Client: The target is a DUF1990 domain-containing protein.

Target sequence: MTRRPLDAVPKGMRASEHSAVVSAESIAAVASLVRTWEFKRRAGFEVPAGEPLPGREGVLAKRILGIRFAEPIRVVWADDHGFGYETRPGHPIYGEESFQIDARGVFTARSVSRPSNVFWMLMSPALRILQGRTHAKYVRIVQAAAAAVAG

Starting minibinder: SLLARYFKEYERLVKEFRRLKQAGDPAAEAVFQKALVTNRKIYDQAKLDGEDDIANAAIEMAQKLRGLNAQ

Consultant: All structures and binding effects here are computed, and would take experiments to confirm.

Client: Estimate whether Glu11→Phe in the binder improves, impairs, or maintains binding.

Consultant: It likely improves it greatly. On helix 1, Glu11 meets only target Phe119, whereas phenylalanine also reaches Ile67, Phe69 and Trp120, and some contacts shift elsewhere. An aromatic ring probably suits this greasy patch better than a carboxylate, which is costly to take out of water. This variant becomes the parent sequence.

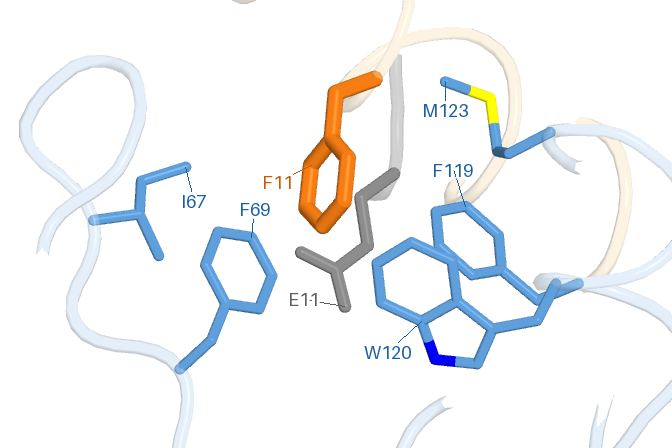
Glu11→Phe, with the old side chain gray, the new one orange, and target Ile67, Phe69, Phe119, Trp120 and Met123 blue. Dashes in these pictures mark polar contacts in a single prediction; only those that persist from model to model count as bonds in the text.

Client: Which direction is binding predicted to move with Tyr10→Trp?

Consultant: Sharply downward. Tyr10 on helix 1 rests against target Met123, and tryptophan adds Leu122. Despite other gains, binder Val14, Lys15 and Met61 lose target Leu122, Phe119 and Met123, respectively. The larger ring may crowd its neighbors, and Tyr10 stays.

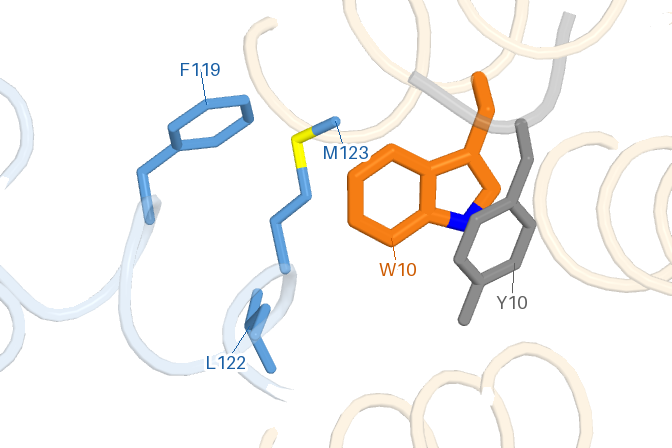
Tyr10→Trp beside target Phe119, Leu122 and Met123.

Client: Assume Lys8→Arg were introduced. Is binding predicted to drop?

Consultant: No, it's predicted to stay about level. Lys8 on helix 1 only grazes target Leu65. Arginine lies against target Leu65 and Ile67 and hydrogen-bonds to the former's backbone, but the added contacts bring no evident benefit. The parent sequence keeps lysine.

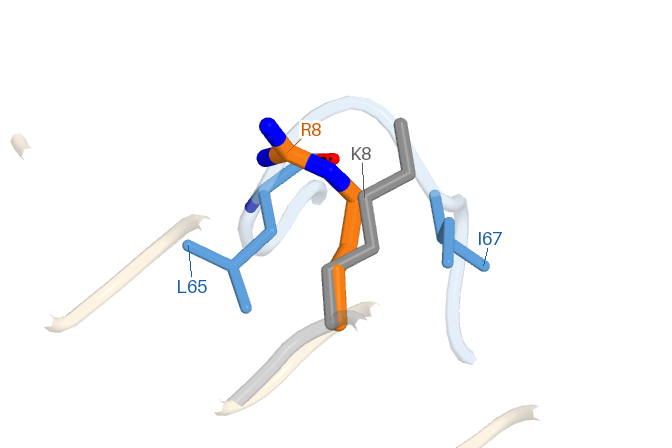
Lys8→Arg beside target Leu65 and Ile67.

Client: Does Leu65→Glu, at the binder's own position 65, hurt binding?

Consultant: Yes, it's predicted to hurt badly. This helix 3 leucine lightly brushes target Leu122, and with glutamate the binder has no reliable placement. So light a contact hardly explains the loss, though a charge may be unwelcome in nonpolar surroundings. Leucine stays.

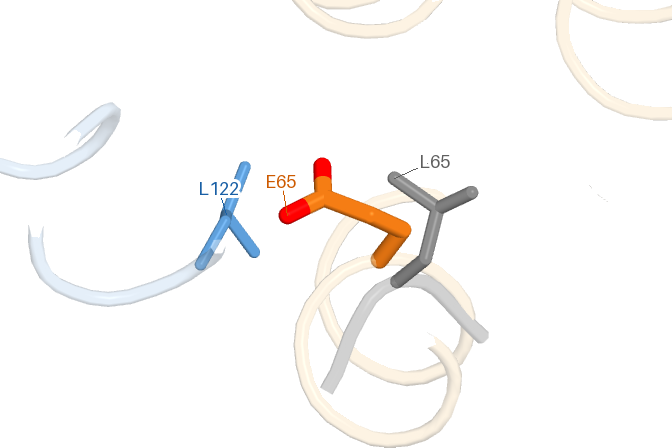
Binder Leu65→Glu, overlaid on the parent's pose near target Leu122.

Client: Estimate whether Lys15→Ala, Glu51→Asp and Met61→Arg together improve, impair, or maintain binding.

Consultant: They likely impair it severely. In the parent sequence, Lys15 touches target Phe119, loop residue Glu51 forms a salt bridge with target Arg133, and Met61 on helix 3 nestles against target Met123, Pro125 and Ala126. The variant's geometry is too uncertain to read. A charge in that nonpolar site is a plausible cause, but no substitution is isolated, and none is kept.

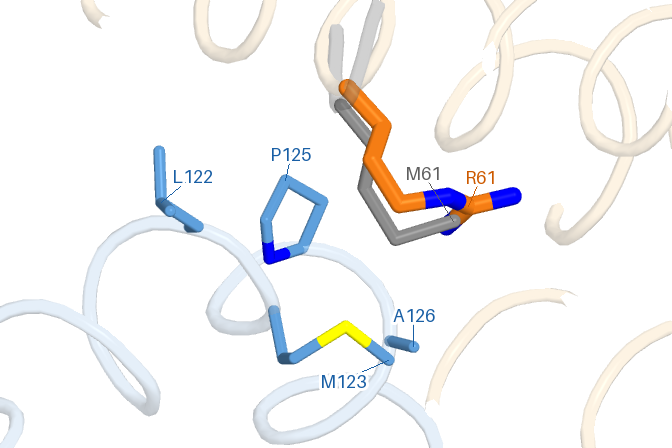
Met61→Arg, overlaid on the parent's pose near target Leu122, Met123, Pro125 and Ala126.

Client: Which direction does binding move with Lys15→Pro, Arg18→Val and Met61→Asn?

Consultant: Far downward in the prediction, with no dependable complex. Binder Lys15 and Arg18 normally meet target Phe119, with Arg18 also reaching Val118 and Leu122. Proline could distort helix 1, valine has less reach, and asparagine puts a polar group by target Pro125. Any could contribute, and the parent sequence stands.

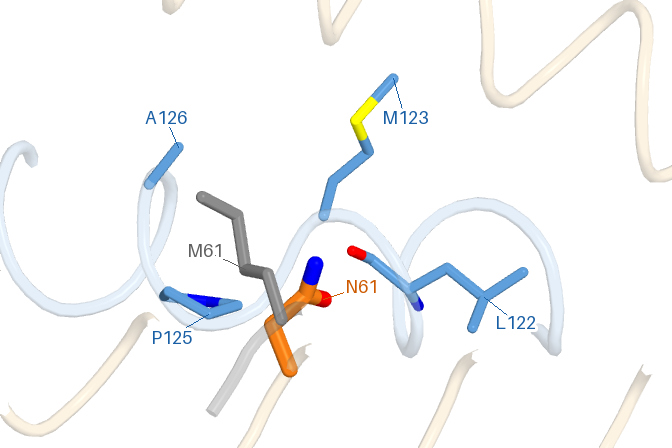
Met61→Asn beside target Leu122, Met123, Pro125 and Ala126.

Client: Assume Met61→Phe were introduced alone. Is binding predicted to drop?

Consultant: Yes, it's predicted to drop steeply. Phenylalanine touches target Met123, Pro125 and Ala126 just as methionine does, but binder Phe7 loses target Ala126 and binder Ala57 loses target Pro125. Being hydrophobic seems insufficient here: a flexible chain may settle where a rigid ring props the surfaces apart. Met61 stays.

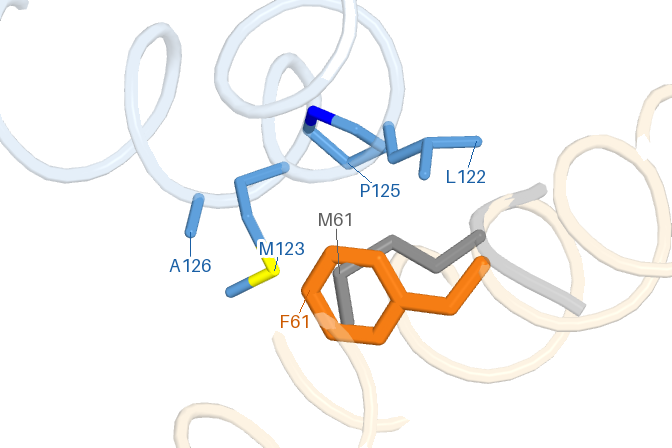
Met61→Phe with target Leu122, Met123, Pro125 and Ala126.

Client: Does Ala57→Glu hurt binding?

Consultant: Yes, modelled binding suffers greatly. Ala57 on helix 3 sits against target Pro125, while the glutamate variant finds no convincing position. There is probably little room for a long, charged side chain against that ring, and alanine is retained.

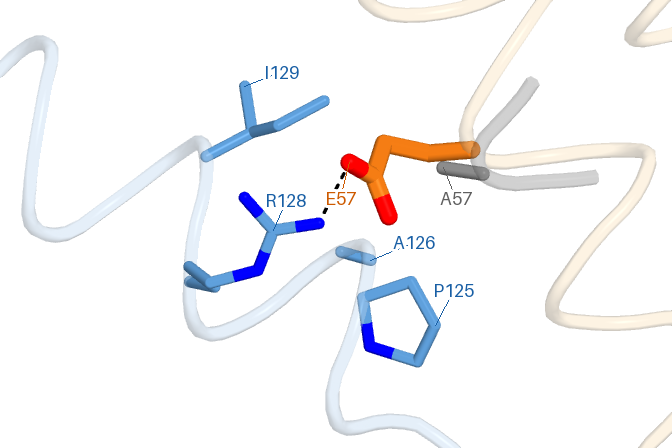
Ala57→Glu beside target Pro125, Ala126, Arg128 and Ile129.

Client: Estimate whether Lys15→Val, Glu51→Gln and Lys64→Leu improve, impair, or maintain binding.

Consultant: They likely maintain it. Valine still touches target Phe119, and glutamine replaces the salt bridge to target Arg133 with a hydrogen bond. On helix 3, leucine keeps lysine's contacts with target Met121, Leu122 and Pro125. The lysines may serve mainly through their carbon chains, although opposing effects could cancel. The parent sequence is unchanged.

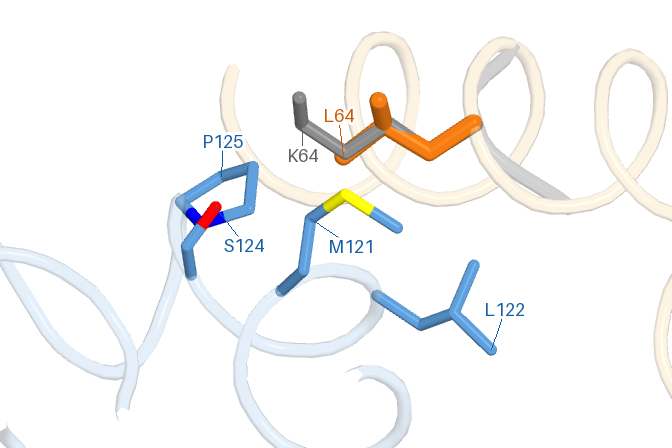
Lys64→Leu beside target Met121, Leu122, Ser124 and Pro125.

Client: Which direction is binding predicted to move with Phe7→Leu, Asp53→Glu and Leu68→Val?

Consultant: Upward. Phe7 on helix 1 contacts target Leu65 and Ala126, whereas leucine only skims the former. On helix 3, Glu53 preserves aspartate's contact with target Ile129 and salt bridge to Arg133. Binder Val68 still meets target Leu122, and binder Leu65 now settles against it too. Glutamate's reach or the reduced bulk might ease the fit, but the contacts single out no cause. All three substitutions enter the parent sequence.

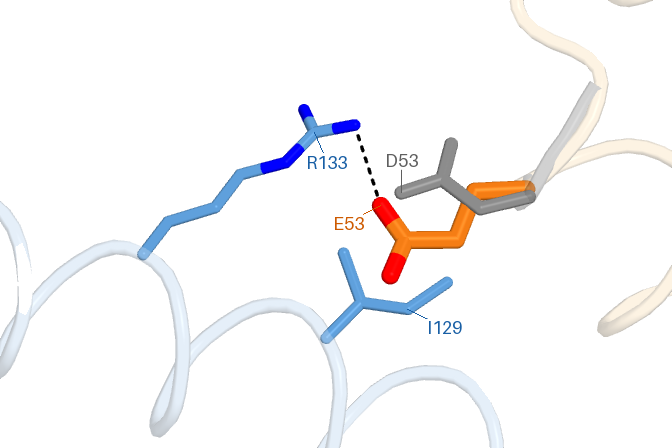
Asp53→Glu beside target Ile129 and Arg133.

Client: Assume the binder carried Glu51→Tyr, Met61→Asp and Leu65→Val. Is binding predicted to drop?

Consultant: Yes, it's predicted to fall a long way, leaving no trustworthy arrangement. Tyrosine lacks the charge that pairs with target Arg133, aspartate brings a charge toward nonpolar target Met123 and Pro125, and valine shortens the side chain meeting target Leu122. Their effects can't be separated, and none carries forward.

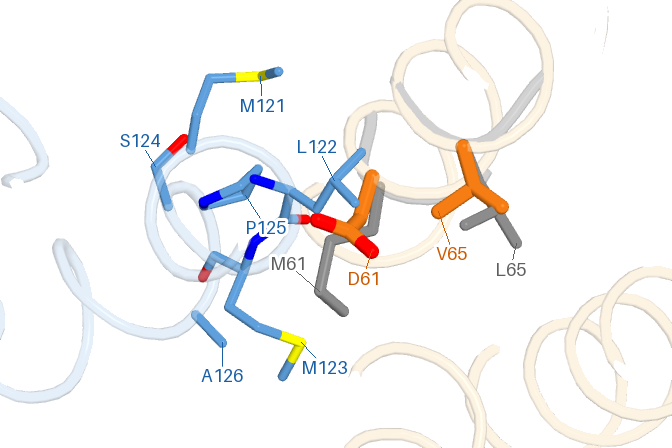
Binder Met61→Asp and Leu65→Val, overlaid on the parent's pose near target Met121 through Ala126.

Client: Do Lys8→Arg, Phe11→Val and Ala57→Val hurt binding?

Consultant: Yes, they're expected to weaken it. Binder Phe11 spans target Ile67, Phe69, Phe119, Trp120 and Met123, but valine keeps only Phe119. Binder Arg8 loses target Ile67. Binder Val57 adds target Ala126 and Ile129, yet binder Met61 loses Ala126 and binder Glu51 loses its salt bridge. The missing ring is a reasonable suspect, though not isolated. The parent sequence stands.

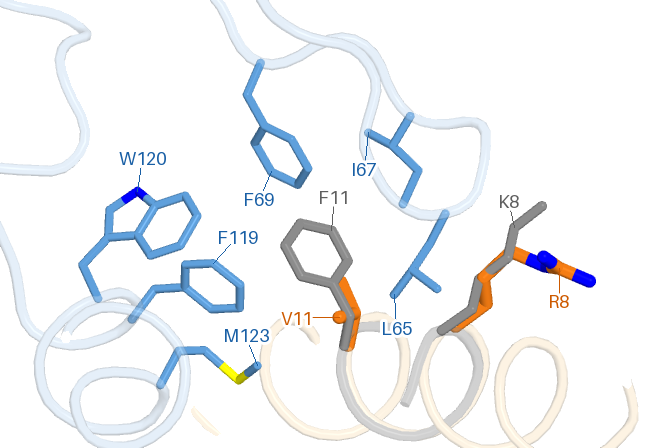
Phe11→Val and Lys8→Arg beside target Leu65, Ile67, Phe69, Phe119, Trp120 and Met123.

Client: Estimate whether Arg18→Phe, Glu53→Trp and Glu60→Val improve, impair, or maintain binding.

Consultant: They likely impair it heavily. In the parent sequence, Arg18 lies against target Val118 and Phe119, while Glu53 and Glu60 on helix 3 pair with target Arg133 and Arg128, respectively. The variant can't be placed with confidence, perhaps because hydrophobic residues cannot replace those salt bridges, though the change at binder position 18 may matter too. It is set aside.

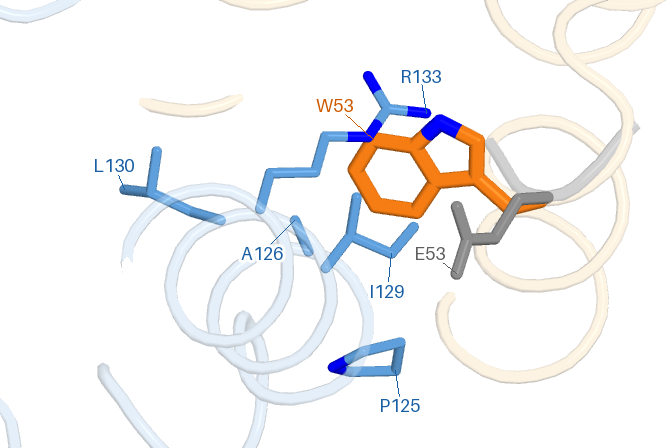
Glu53→Trp, overlaid on the parent's pose near target Pro125, Ala126, Ile129, Leu130 and Arg133.

Client: Which direction is binding predicted to move with Lys8→Arg, Tyr10→Leu and Phe11→Leu?

Consultant: Steeply downward. Binder Arg8 loses target Ile67, Leu10 gives up tyrosine's hold on target Met123, and Leu11 retains only target Phe119. Binder Met61 and Lys64 also lose target Ala126 and Met121, respectively. Leucines seem unable to cover the surface that the rings do, though each substitution's share is unknown. None is kept.

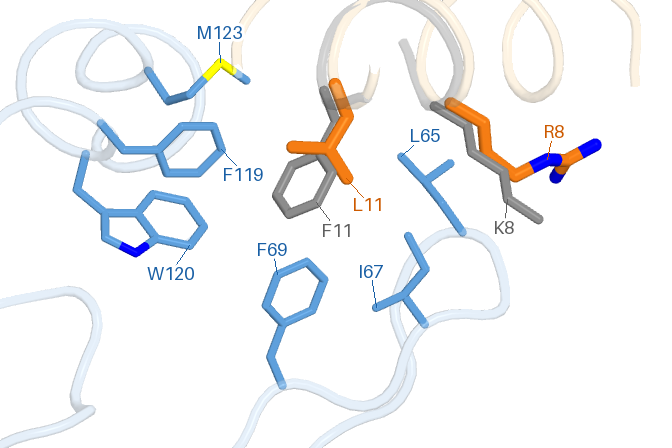
Phe11→Leu and Lys8→Arg beside target Leu65, Ile67, Phe69, Phe119, Trp120 and Met123.

Client: Assume Glu60→Met were introduced. Is binding predicted to drop?

Consultant: Yes, it's predicted to drop sharply. Methionine preserves the contact with target Pro125 but loses the salt bridge to Arg128. Because this substitution comes alone, it suggests that the charge pairing itself matters. Glu60 stays.

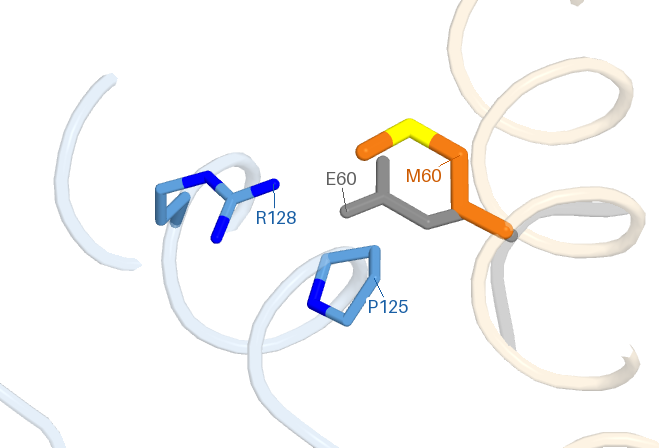
Glu60→Met beside target Pro125 and Arg128.

Client: Do Met61→Gln, Lys64→Leu and Gly67→Lys hurt the binder's binding?

Consultant: Yes, the computed loss is large. Glutamine keeps target Pro125 and hydrogen-bonds to the Ala126 backbone, but gives up methionine's close fit against Met123 and Ala126. Binder Leu64 loses target Leu122, and binder position 67 makes no lasting contact either way. Despite gains along helix 1, binder Phe11 loses target Phe119 and Trp120, suggesting a shift that new hydrogen bonds don't repay. The parent sequence stands.

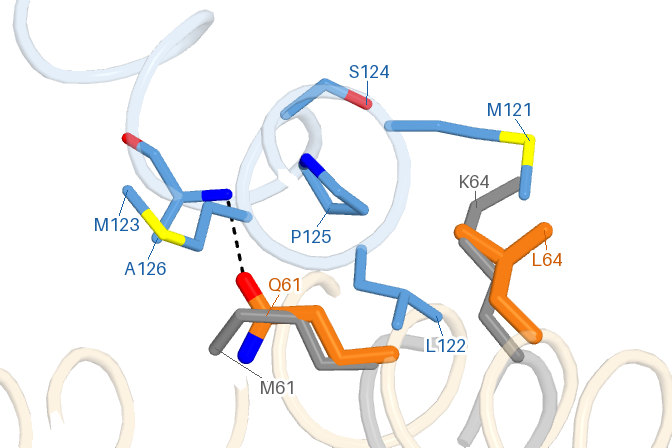
Met61→Gln and Lys64→Leu beside target Met121 through Ala126.

Client: Estimate whether Lys8→Thr, Glu51→Gly and Leu65→Ile in the binder improve, impair, or maintain binding.

Consultant: They likely impair it greatly, and the bound geometry is uncertain. Threonine may fall short of target Leu65 and Ile67, which lysine reaches. Glycine cannot pair with target Arg133 and may loosen the loop, while isoleucine changes the shape facing target Leu122. The cause is unresolved, and none is adopted.

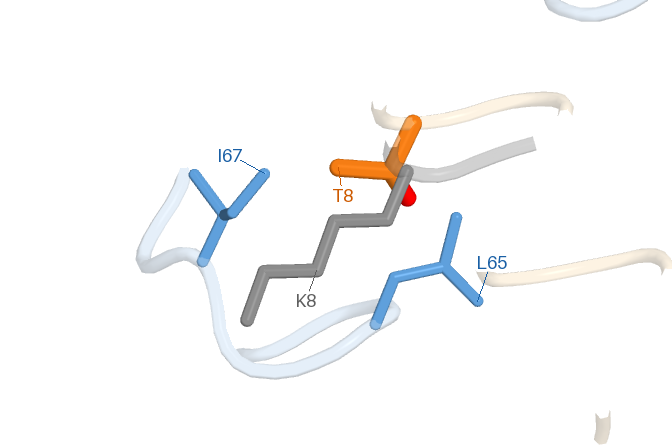
Lys8→Thr, overlaid on the parent's pose near target Leu65 and Ile67.

Client: Which design comes out best overall?

Consultant: The one carrying Phe7→Leu, Glu11→Phe, Asp53→Glu and Leu68→Val. It is predicted to bind far better than the start, with a confidently modelled interface.

Its sequence: SLLARYLKEYFRLVKEFRRLKQAGDPAAEAVFQKALVTNRKIYDQAKLDGEDEIANAAIEMAQKLRGVNAQ

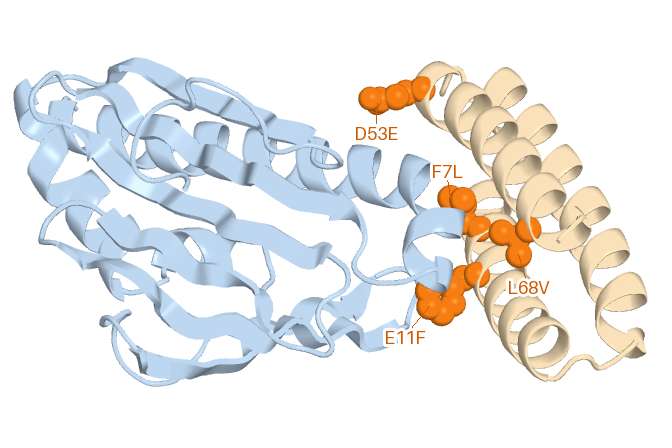
The whole final complex, with the target pale blue, the binder pale orange, and side chains that differ from the start as orange spheres.

Client: What does this target want from a binder?

Consultant: The predictions favor a closely fitted nonpolar center with acidic residues alongside. On binder helix 1, the clearest preference is phenylalanine at 11, covering target Ile67, Phe69, Phe119, Trp120 and Met123, with Tyr10 and Val14 beside it. On helix 3, they favor small Ala57 and flexible Met61 against target Pro125, and binder Leu65 against target Leu122. Binder Glu60 is favored opposite target Arg128, while Glu51 and Glu53 pair with target Arg133, though their separate worth is untested. Binder Arg8 appears tolerated, as do Val15, Gln51 and Leu64 together.

The predictions argue against tryptophan at binder position 10, phenylalanine at 61, glutamate at 57 or 65, and losing the acid at 60. Less directly, the combined variants warn against polar or charged residues at 61 and against trading the rings at 10 and 11 for smaller aliphatic side chains.